Scientist: The target is Linum TFB5, a subunit of the general transcription and DNA repair factor IIH: MVGNASTEGVFIACDILMAQLIIHMNDLKAPSEKFIVRVLDEKHLFVLPDAAGMIRKAISKSRKQNSFQRPS

The starting binder is a nanobody, numbered sequentially along its chain: QVQLVESGGGLVQPGGSLRLSCAASGFTFSNYLMNWYRQVPGQGLEWVTSISSGGTAQYADSVKGRFTVSRDNPKSTVSLQMNSLKPEDTGVYYCMAVGVFSYDNYHWGQGTQVTVSS

Folding the sequences together gives this model.
């Protein structure tokens, strides 16, 4: 397993639920495909550069769809 | 078919404890971020906690230090241990599952009532 070992990356700031979704996505990746270098806190992540674009797009889509409907 | 079934609610005195459970079926449980929400009387729906597939948990400030979420992926269950309960915690607690990067792919349970009253 190749661990997180990089001096380069991209800072991502998002709300707690989005950060949890990104962490969840990383959890589902194979060890060689992990993309989170460091979880800085509940709203801040440091990720490999190759993942930053995908993550920013996901955050933008999440903001557009910004609520869950409660069961009737 | 997809089901989320909550249990463990009830009436408890302030300072008491309850443990909620949510049994999931009909989907690949480990692929979903699991959440607890609550509906407090007179207020909107409030996010309480979440737990990722790998066990990373986060909590709302109002419950941090008192509530603990856990999940058992092989058994398709998520649990919420609620300690030091306050009247403000009274509400209907819902289990909720969210797919990766898709707020359209989510499922709610039916809810379980928690009442904290002396």
């Amino acid at each position: 397993m190749v661990g997180n070992a990089s001096t380069e990356g991209v800072f991502i700031a998002c709300d707690i639920l989005m950060a949890q979704l990104i962490i969840h996505m990383n959890d589902l990746k194979a060890p060689s495909e992990k993309f989170i270098v460091r979880v800085l806190d509940e709203k801040h992540l440091f990720v490999l550069p190759d993942a930053a674009g995908m993550i920013r797009k996901a955050i933008s889509k999440s903001r557009k769809q910004n609520s869950f409907q409660r069961p009737s | 078919q997809v089901q989320l079934v909550e249990s463990g609610g009830g009436l408890v005195q302030p300072g008491g404890s309850l443990r909620l459970s949510c049994a999931a079926s009909g989907f690949t449980f480990s692929n979903y971020l699991m959440n607890w929400y609550r509906q407090v009387p007179g207020q909107g729906l409030e996010w309480v906690t979440s737990i990722s597939s790998g066990g990373t948990a986060q909590y709302a400030d109002s419950v941090k230090g008192r509530f603990t979420v856990s999940r058992d992926n092989p058994k398709s269950t998520v649990s919420l241990q609620m300690n030091s309960l306050k009247p403000e915690d009274t509400g209907v607690y819902y289990c909720m599952a969210v797919g990766v990067f898709s707020y359209d792919n989510y499922h709610w349970g039916q809810g379980t009532q928690v009442t904290v009253s002396s």

How does it sit?

Colleague: CDR1 and CDR2 lie against the target helix bearing Q20, H24 and D27. CDR3 covers target L21, M25 and F68, while framework W108 meets the target's Q69–P71 loop. All structures and effects here are predicted, and none is measured.

Scientist: True or false: S52T strengthens binding.

Colleague: True, predicted binding improves. This CDR2 residue keeps its hydrogen bond to target D27 and its contact with H24, and now also touches Q20 and I23. Threonine's extra methyl probably adds packing without sacrificing the hydroxyl. This mutant becomes the current lead.

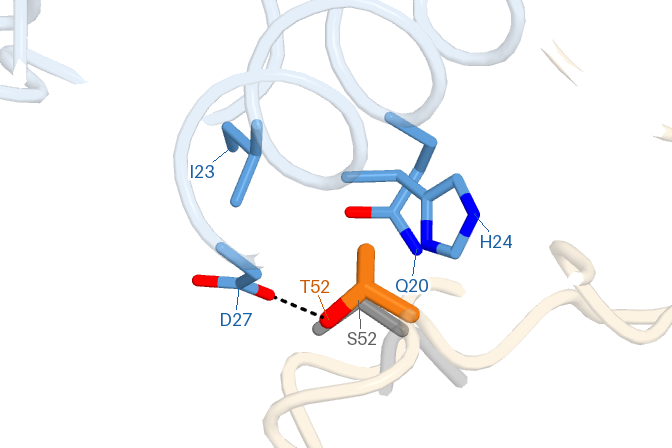
S52T by target Q20, I23, H24 and D27, with the old side chain gray, the new one orange and target residues blue. These views use one predicted model apiece and draw its polar contacts as dashes; some don't hold up in repeat predictions, and the text doesn't count them.

Scientist: Does binding survive Q58P with V98I?

Colleague: Yes, it is predicted to improve, and both swaps are kept. In CDR2, proline touches target I16, Q20 and E42, as glutamine does. In CDR3, the longer isoleucine reaches target L21 as well as F68, and elsewhere binder K64 gains a salt bridge to target E42. Neither swap can take sole credit.

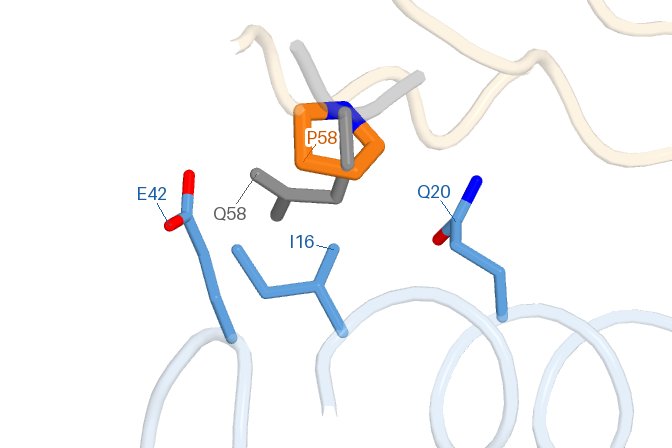
Q58P by target I16, Q20 and E42.

Scientist: How would you characterise the impact of Y103W on the bound state?

Colleague: The modelled complex is about as stable, so tyrosine stays. The CDR3 tryptophan keeps target M18, L21 and S62 and gains A58, but gives up Q65 and F68, apparently an even trade.

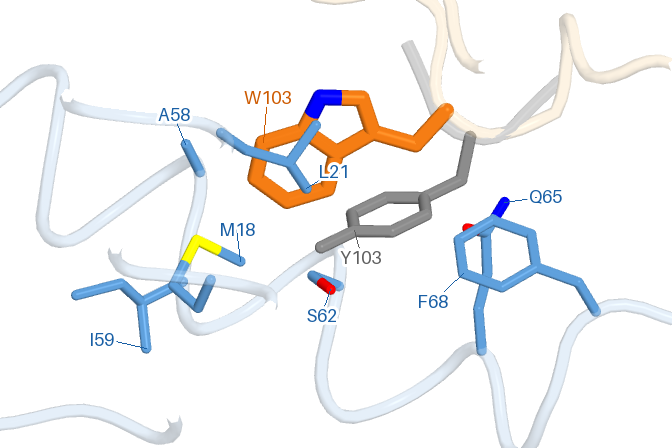
Y103W by target M18, L21, A58, S62, Q65 and F68.

Scientist: True or false: L33F, S53D and G54Q together strengthen binding.

Colleague: False; predicted binding is far weaker, and the mutant has no reliable placement. In the current lead, CDR1's L33 rests on target Q20, L21 and H24, while the backbones of S53 and G54 bond to target H24 and D27. Added bulk or an acid near D27 could upset that fit.

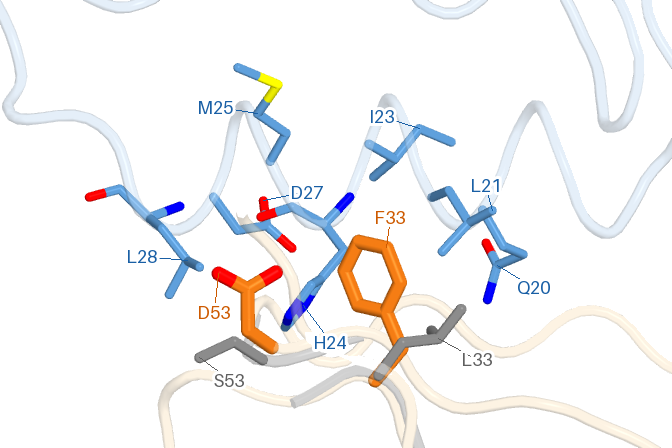
L33F and S53D laid onto the earlier pose, by target Q20, L21, H24 and D27.

Scientist: Does binding survive T52S with F101Y?

Colleague: No, it is expected to weaken. Serine gives up the packing on target Q20 and I23, undoing the earlier gain. In CDR3, tyrosine bonds to target M25's backbone and touches L28 but leaves target M54 and A58; its own effect is unclear.

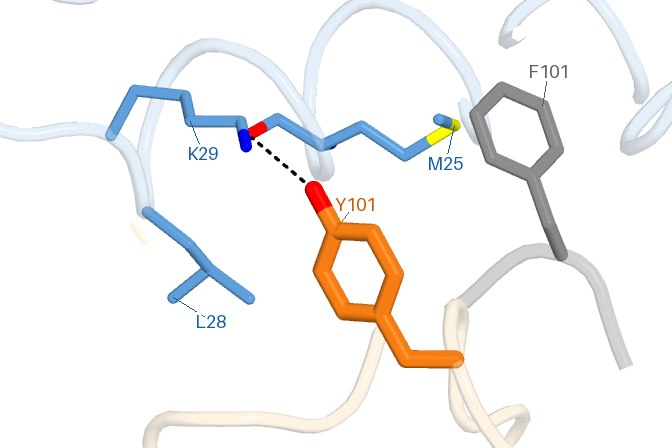
F101Y by target M25, L28 and K29, with the old binder laid onto the new pose.

Scientist: What do P58N, Y103H and Y106G do to the bound state?

Colleague: They destabilise it in the prediction. Asparagine bonds to target Q20 but leaves E42. Histidine only grazes target K61, abandoning tyrosine's patch around L21 and F68, and glycine removes CDR3's Y106 contacts with target F68 and Q69. Binder M96 and I98 also lose F68, so uncovering that ring may be the cost.

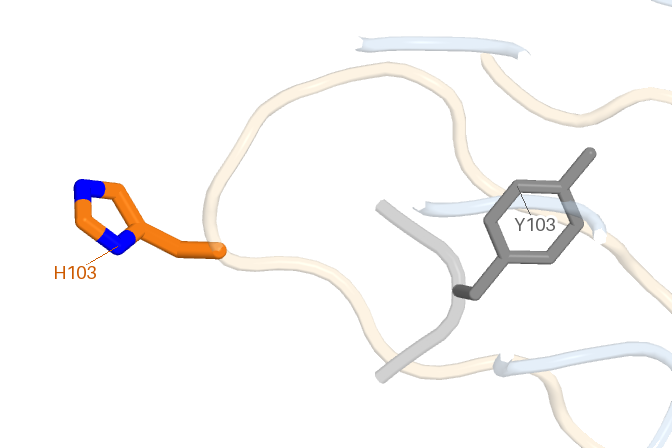
Y103H, with the old binder laid onto the new pose and no target residue close enough to draw.

Scientist: True or false: N35M, S53A and F101W strengthen binding.

Colleague: True, computed binding improves, and all three enter the current lead. In CDR1, methionine settles against target L17, which asparagine only brushes. Alanine keeps the backbone bond to target H24 and adds L28. Tryptophan holds target M25 and A58, exchanging M54 for I22. More nonpolar packing plausibly explains the shared gain.

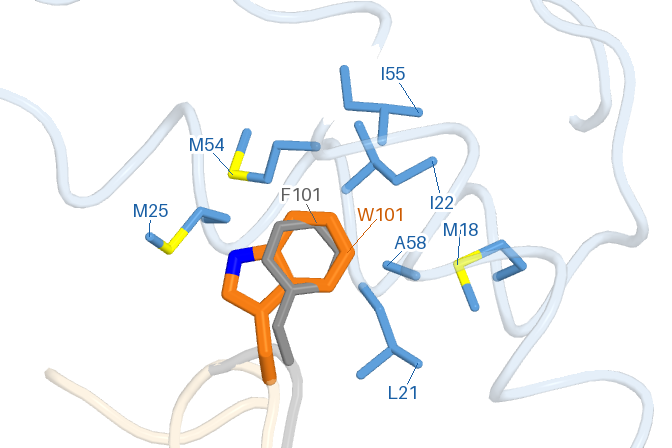
F101W by target I22, M25, M54 and A58.

Scientist: Does binding survive L33F alone?

Colleague: No, predicted binding falls sharply, with no trustworthy pose. Leucine's place against target Q20, L21 and H24 seems too tight for a rigid ring. This swap could by itself account for the earlier triple mutant's loss.

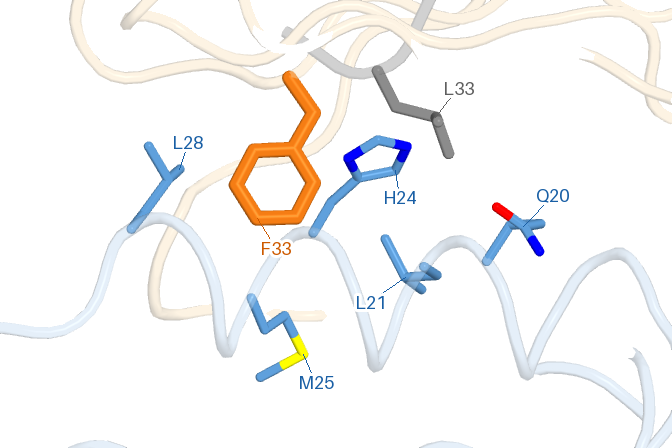
L33F by target Q20, L21 and H24.

Scientist: How would you characterise G54E with T56I?

Colleague: The modelled complex is greatly destabilised. Glutamate keeps the backbone bond to target D27 and forms a salt bridge with target K34, but brings negative charge close to D27, a likely penalty. Also in CDR2, isoleucine keeps target I23 but loses T56's backbone bond to Q20.

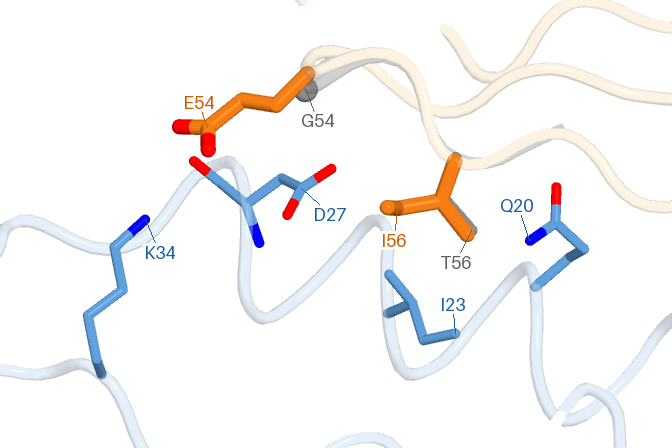
G54E and T56I by target Q20, I23, D27 and K34.

Scientist: True or false: Y32M, T52M and Y103K strengthen binding.

Colleague: False; expected binding is much weaker. CDR1 position 32 only skims target H24 either way. M52 packs where threonine does but has no hydroxyl for target D27, and K103 lets go of target L21, S62 and F68. Either loss could contribute.

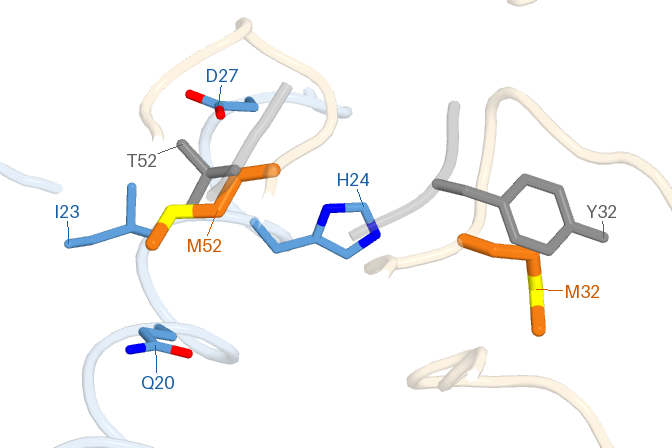
T52M and Y32M by target Q20, I23, H24 and D27.

Scientist: Does binding survive T52G, G54N and M96I?

Colleague: No, it is predicted to weaken severely, and the pose is uncertain. Glycine removes the side chain that bonds to target D27, asparagine adds bulk beside that same residue, and isoleucine reshapes a CDR3 contact with target F68. Their effects cannot be separated.

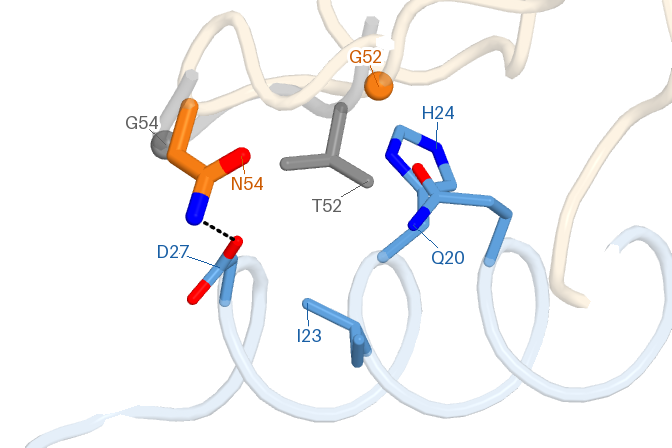
T52G and G54N by target Q20, I23, H24 and D27.

Scientist: What is the impact of Y59S with Y106H?

Colleague: The computed bound state is essentially unaltered, and the current lead stands. CDR2 position 59 hardly reaches target E42 with either residue. Histidine lies against target F68 as tyrosine does, so a smaller ring seems sufficient.

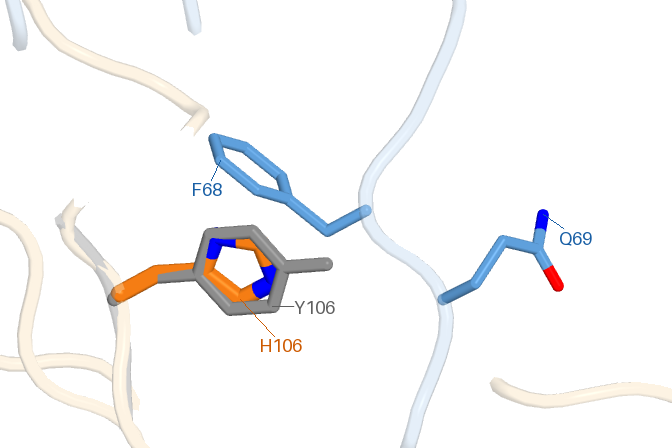
Y106H by target F68 and Q69.

Scientist: True or false: S50N, G54Y and Y106F strengthen binding.

Colleague: False; predicted binding drops steeply. In CDR2, asparagine touches target Q20 but loses serine's hydrogen bond to it. Y54 keeps the backbone bond and leans on target D27, while binder A53 loses target L28. Phenylalanine preserves the contact with target F68, so suspicion falls on the CDR2 swaps.

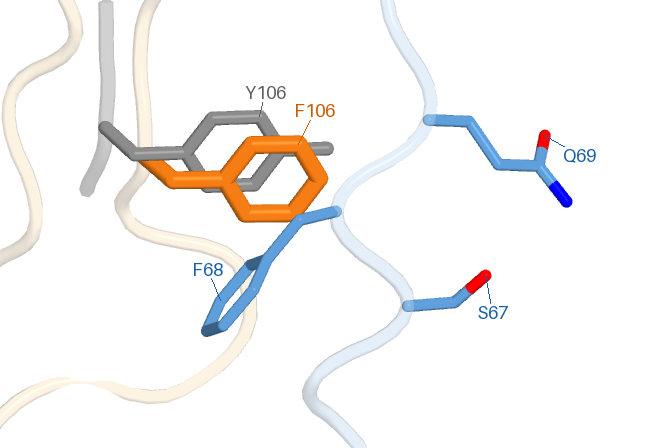
Y106F by target S67, F68 and Q69.

Scientist: Does binding survive A53M, Y59Q and Y103E?

Colleague: Yes, about intact in the prediction, though nothing is carried forward. Methionine keeps target H24 and L28 and adds D27, and position 59 stays peripheral. Glutamate loses tyrosine's contacts with target L21, S62 and F68. New framework contacts with target R70 may compensate, but evidently a ring at 103 is not always essential.

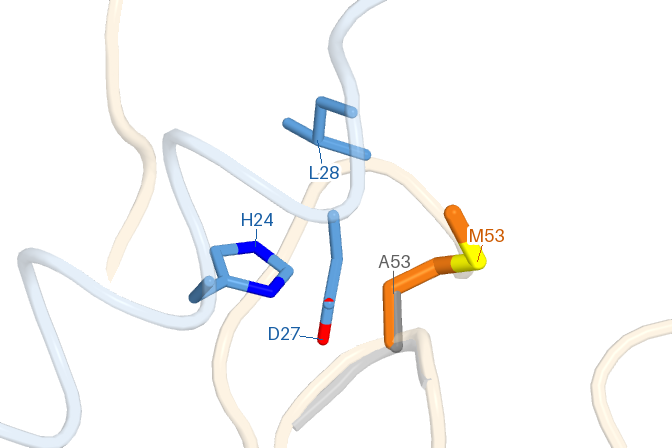
A53M by target H24, D27 and L28.

Scientist: How would you characterise T56L, P58T and M96Y?

Colleague: The modelled bound state is destabilised. Leucine, like isoleucine before it, keeps target I23 but loses the backbone bond to Q20. T58 bonds to target Q20 but leaves E42, and Y96 trades packing on target F68 for a bond to S67's backbone. The new bonds apparently do not repay the losses.

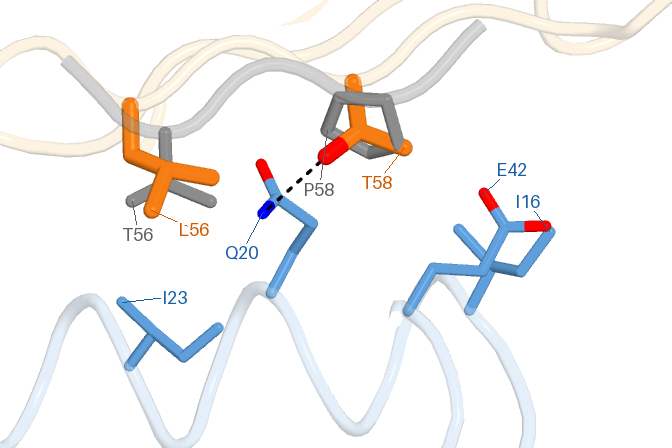
P58T and T56L by target I16, Q20, I23 and E42.

Scientist: True or false: M35N, G99N and Y103W strengthen binding.

Colleague: True, predicted binding improves, making this mutant the current lead. Tryptophan keeps target L21, S62 and F68 and adds M18, I22, A58 and I59. Restored N35 only brushes target L17, and CDR3 position 99 has no lasting contact before or after. The broad tryptophan packing is a tempting explanation, but Y103W alone is neutral in an earlier design, so its surroundings probably matter.

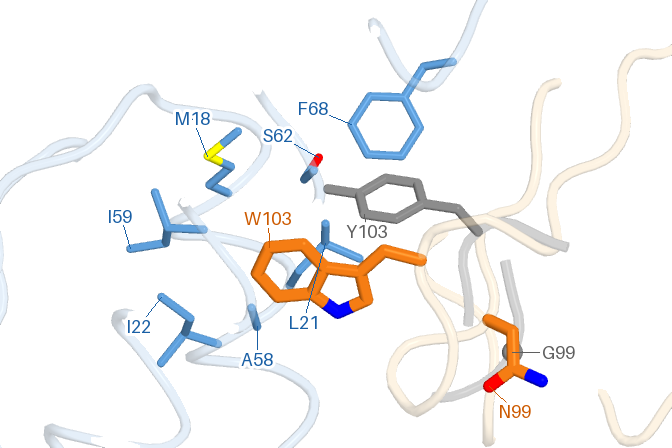
Y103W and G99N by target M18, L21, I22, A58, I59, S62 and F68.

Scientist: Does binding survive G54Y, W103Y and Y106W?

Colleague: No, it is expected to weaken. Y54 adds packing and a hydrogen bond at target D27. W106 exchanges target F68 for L17 and N66, staying bonded to Q69. Y103 keeps only target A58 from tryptophan's patch, shifting toward M25 and K61, and binder I98 loses target F68 too. Lost hydrophobic cover may outweigh the new bonds.

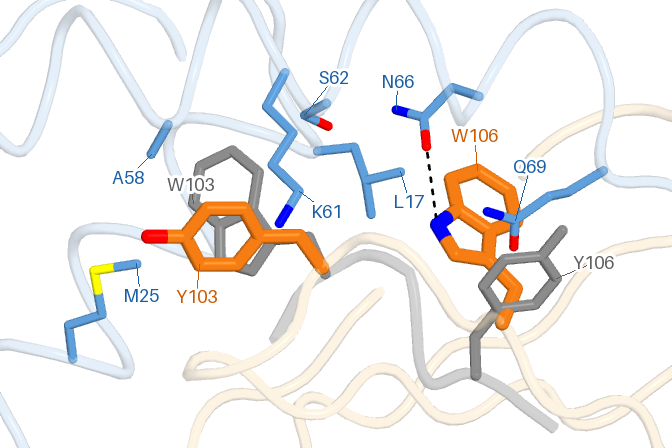
W103Y and Y106W by target L17, M25, A58, K61, N66 and Q69.

Scientist: Which design comes out best overall?

Colleague: The one carrying S52T, S53A, Q58P, V98I, G99N, F101W and Y103W. It has a confidently modelled interface and is predicted to bind far better than the start: QVQLVESGGGLVQPGGSLRLSCAASGFTFSNYLMNWYRQVPGQGLEWVTSITAGGTAPYADSVKGRFTVSRDNPKSTVSLQMNSLKPEDTGVYYCMAINVWSWDNYHWGQGTQVTVSS

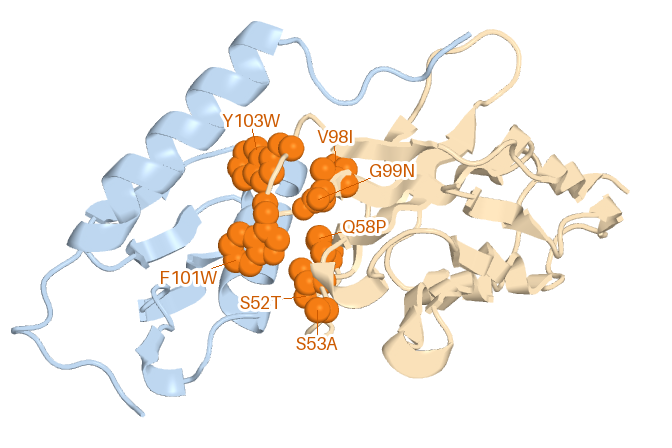
The final complex, target pale blue and binder pale orange, with side chains that differ from the start as orange spheres.

Scientist: So what does this target want from a binder?

Colleague: Along the target's Q20–D27 stretch, the predictions favour a close fit from modest side chains: leucine at binder 33, serine at 50 to bond with Q20, and threonine at 52 to pack while bonding with D27. They also favour keeping binder G54, T56 and P58, although these are only ever replaced alongside other swaps.

Over target L21, M25 and F68, they favour hydrophobic CDR3 residues: M96, I98, V100, tryptophans at 101 and 103, and a ring at 106. Framework Y94 and W108 hold the target loop around R70, while binder 59 appears tolerant.

The clearest thing to avoid is phenylalanine at binder 33. More tentatively, the predictions argue against any side chain at 54, especially an acid beside target D27, against losing the hydroxyl at 52, and against trading the packing on target F68 for polar contacts.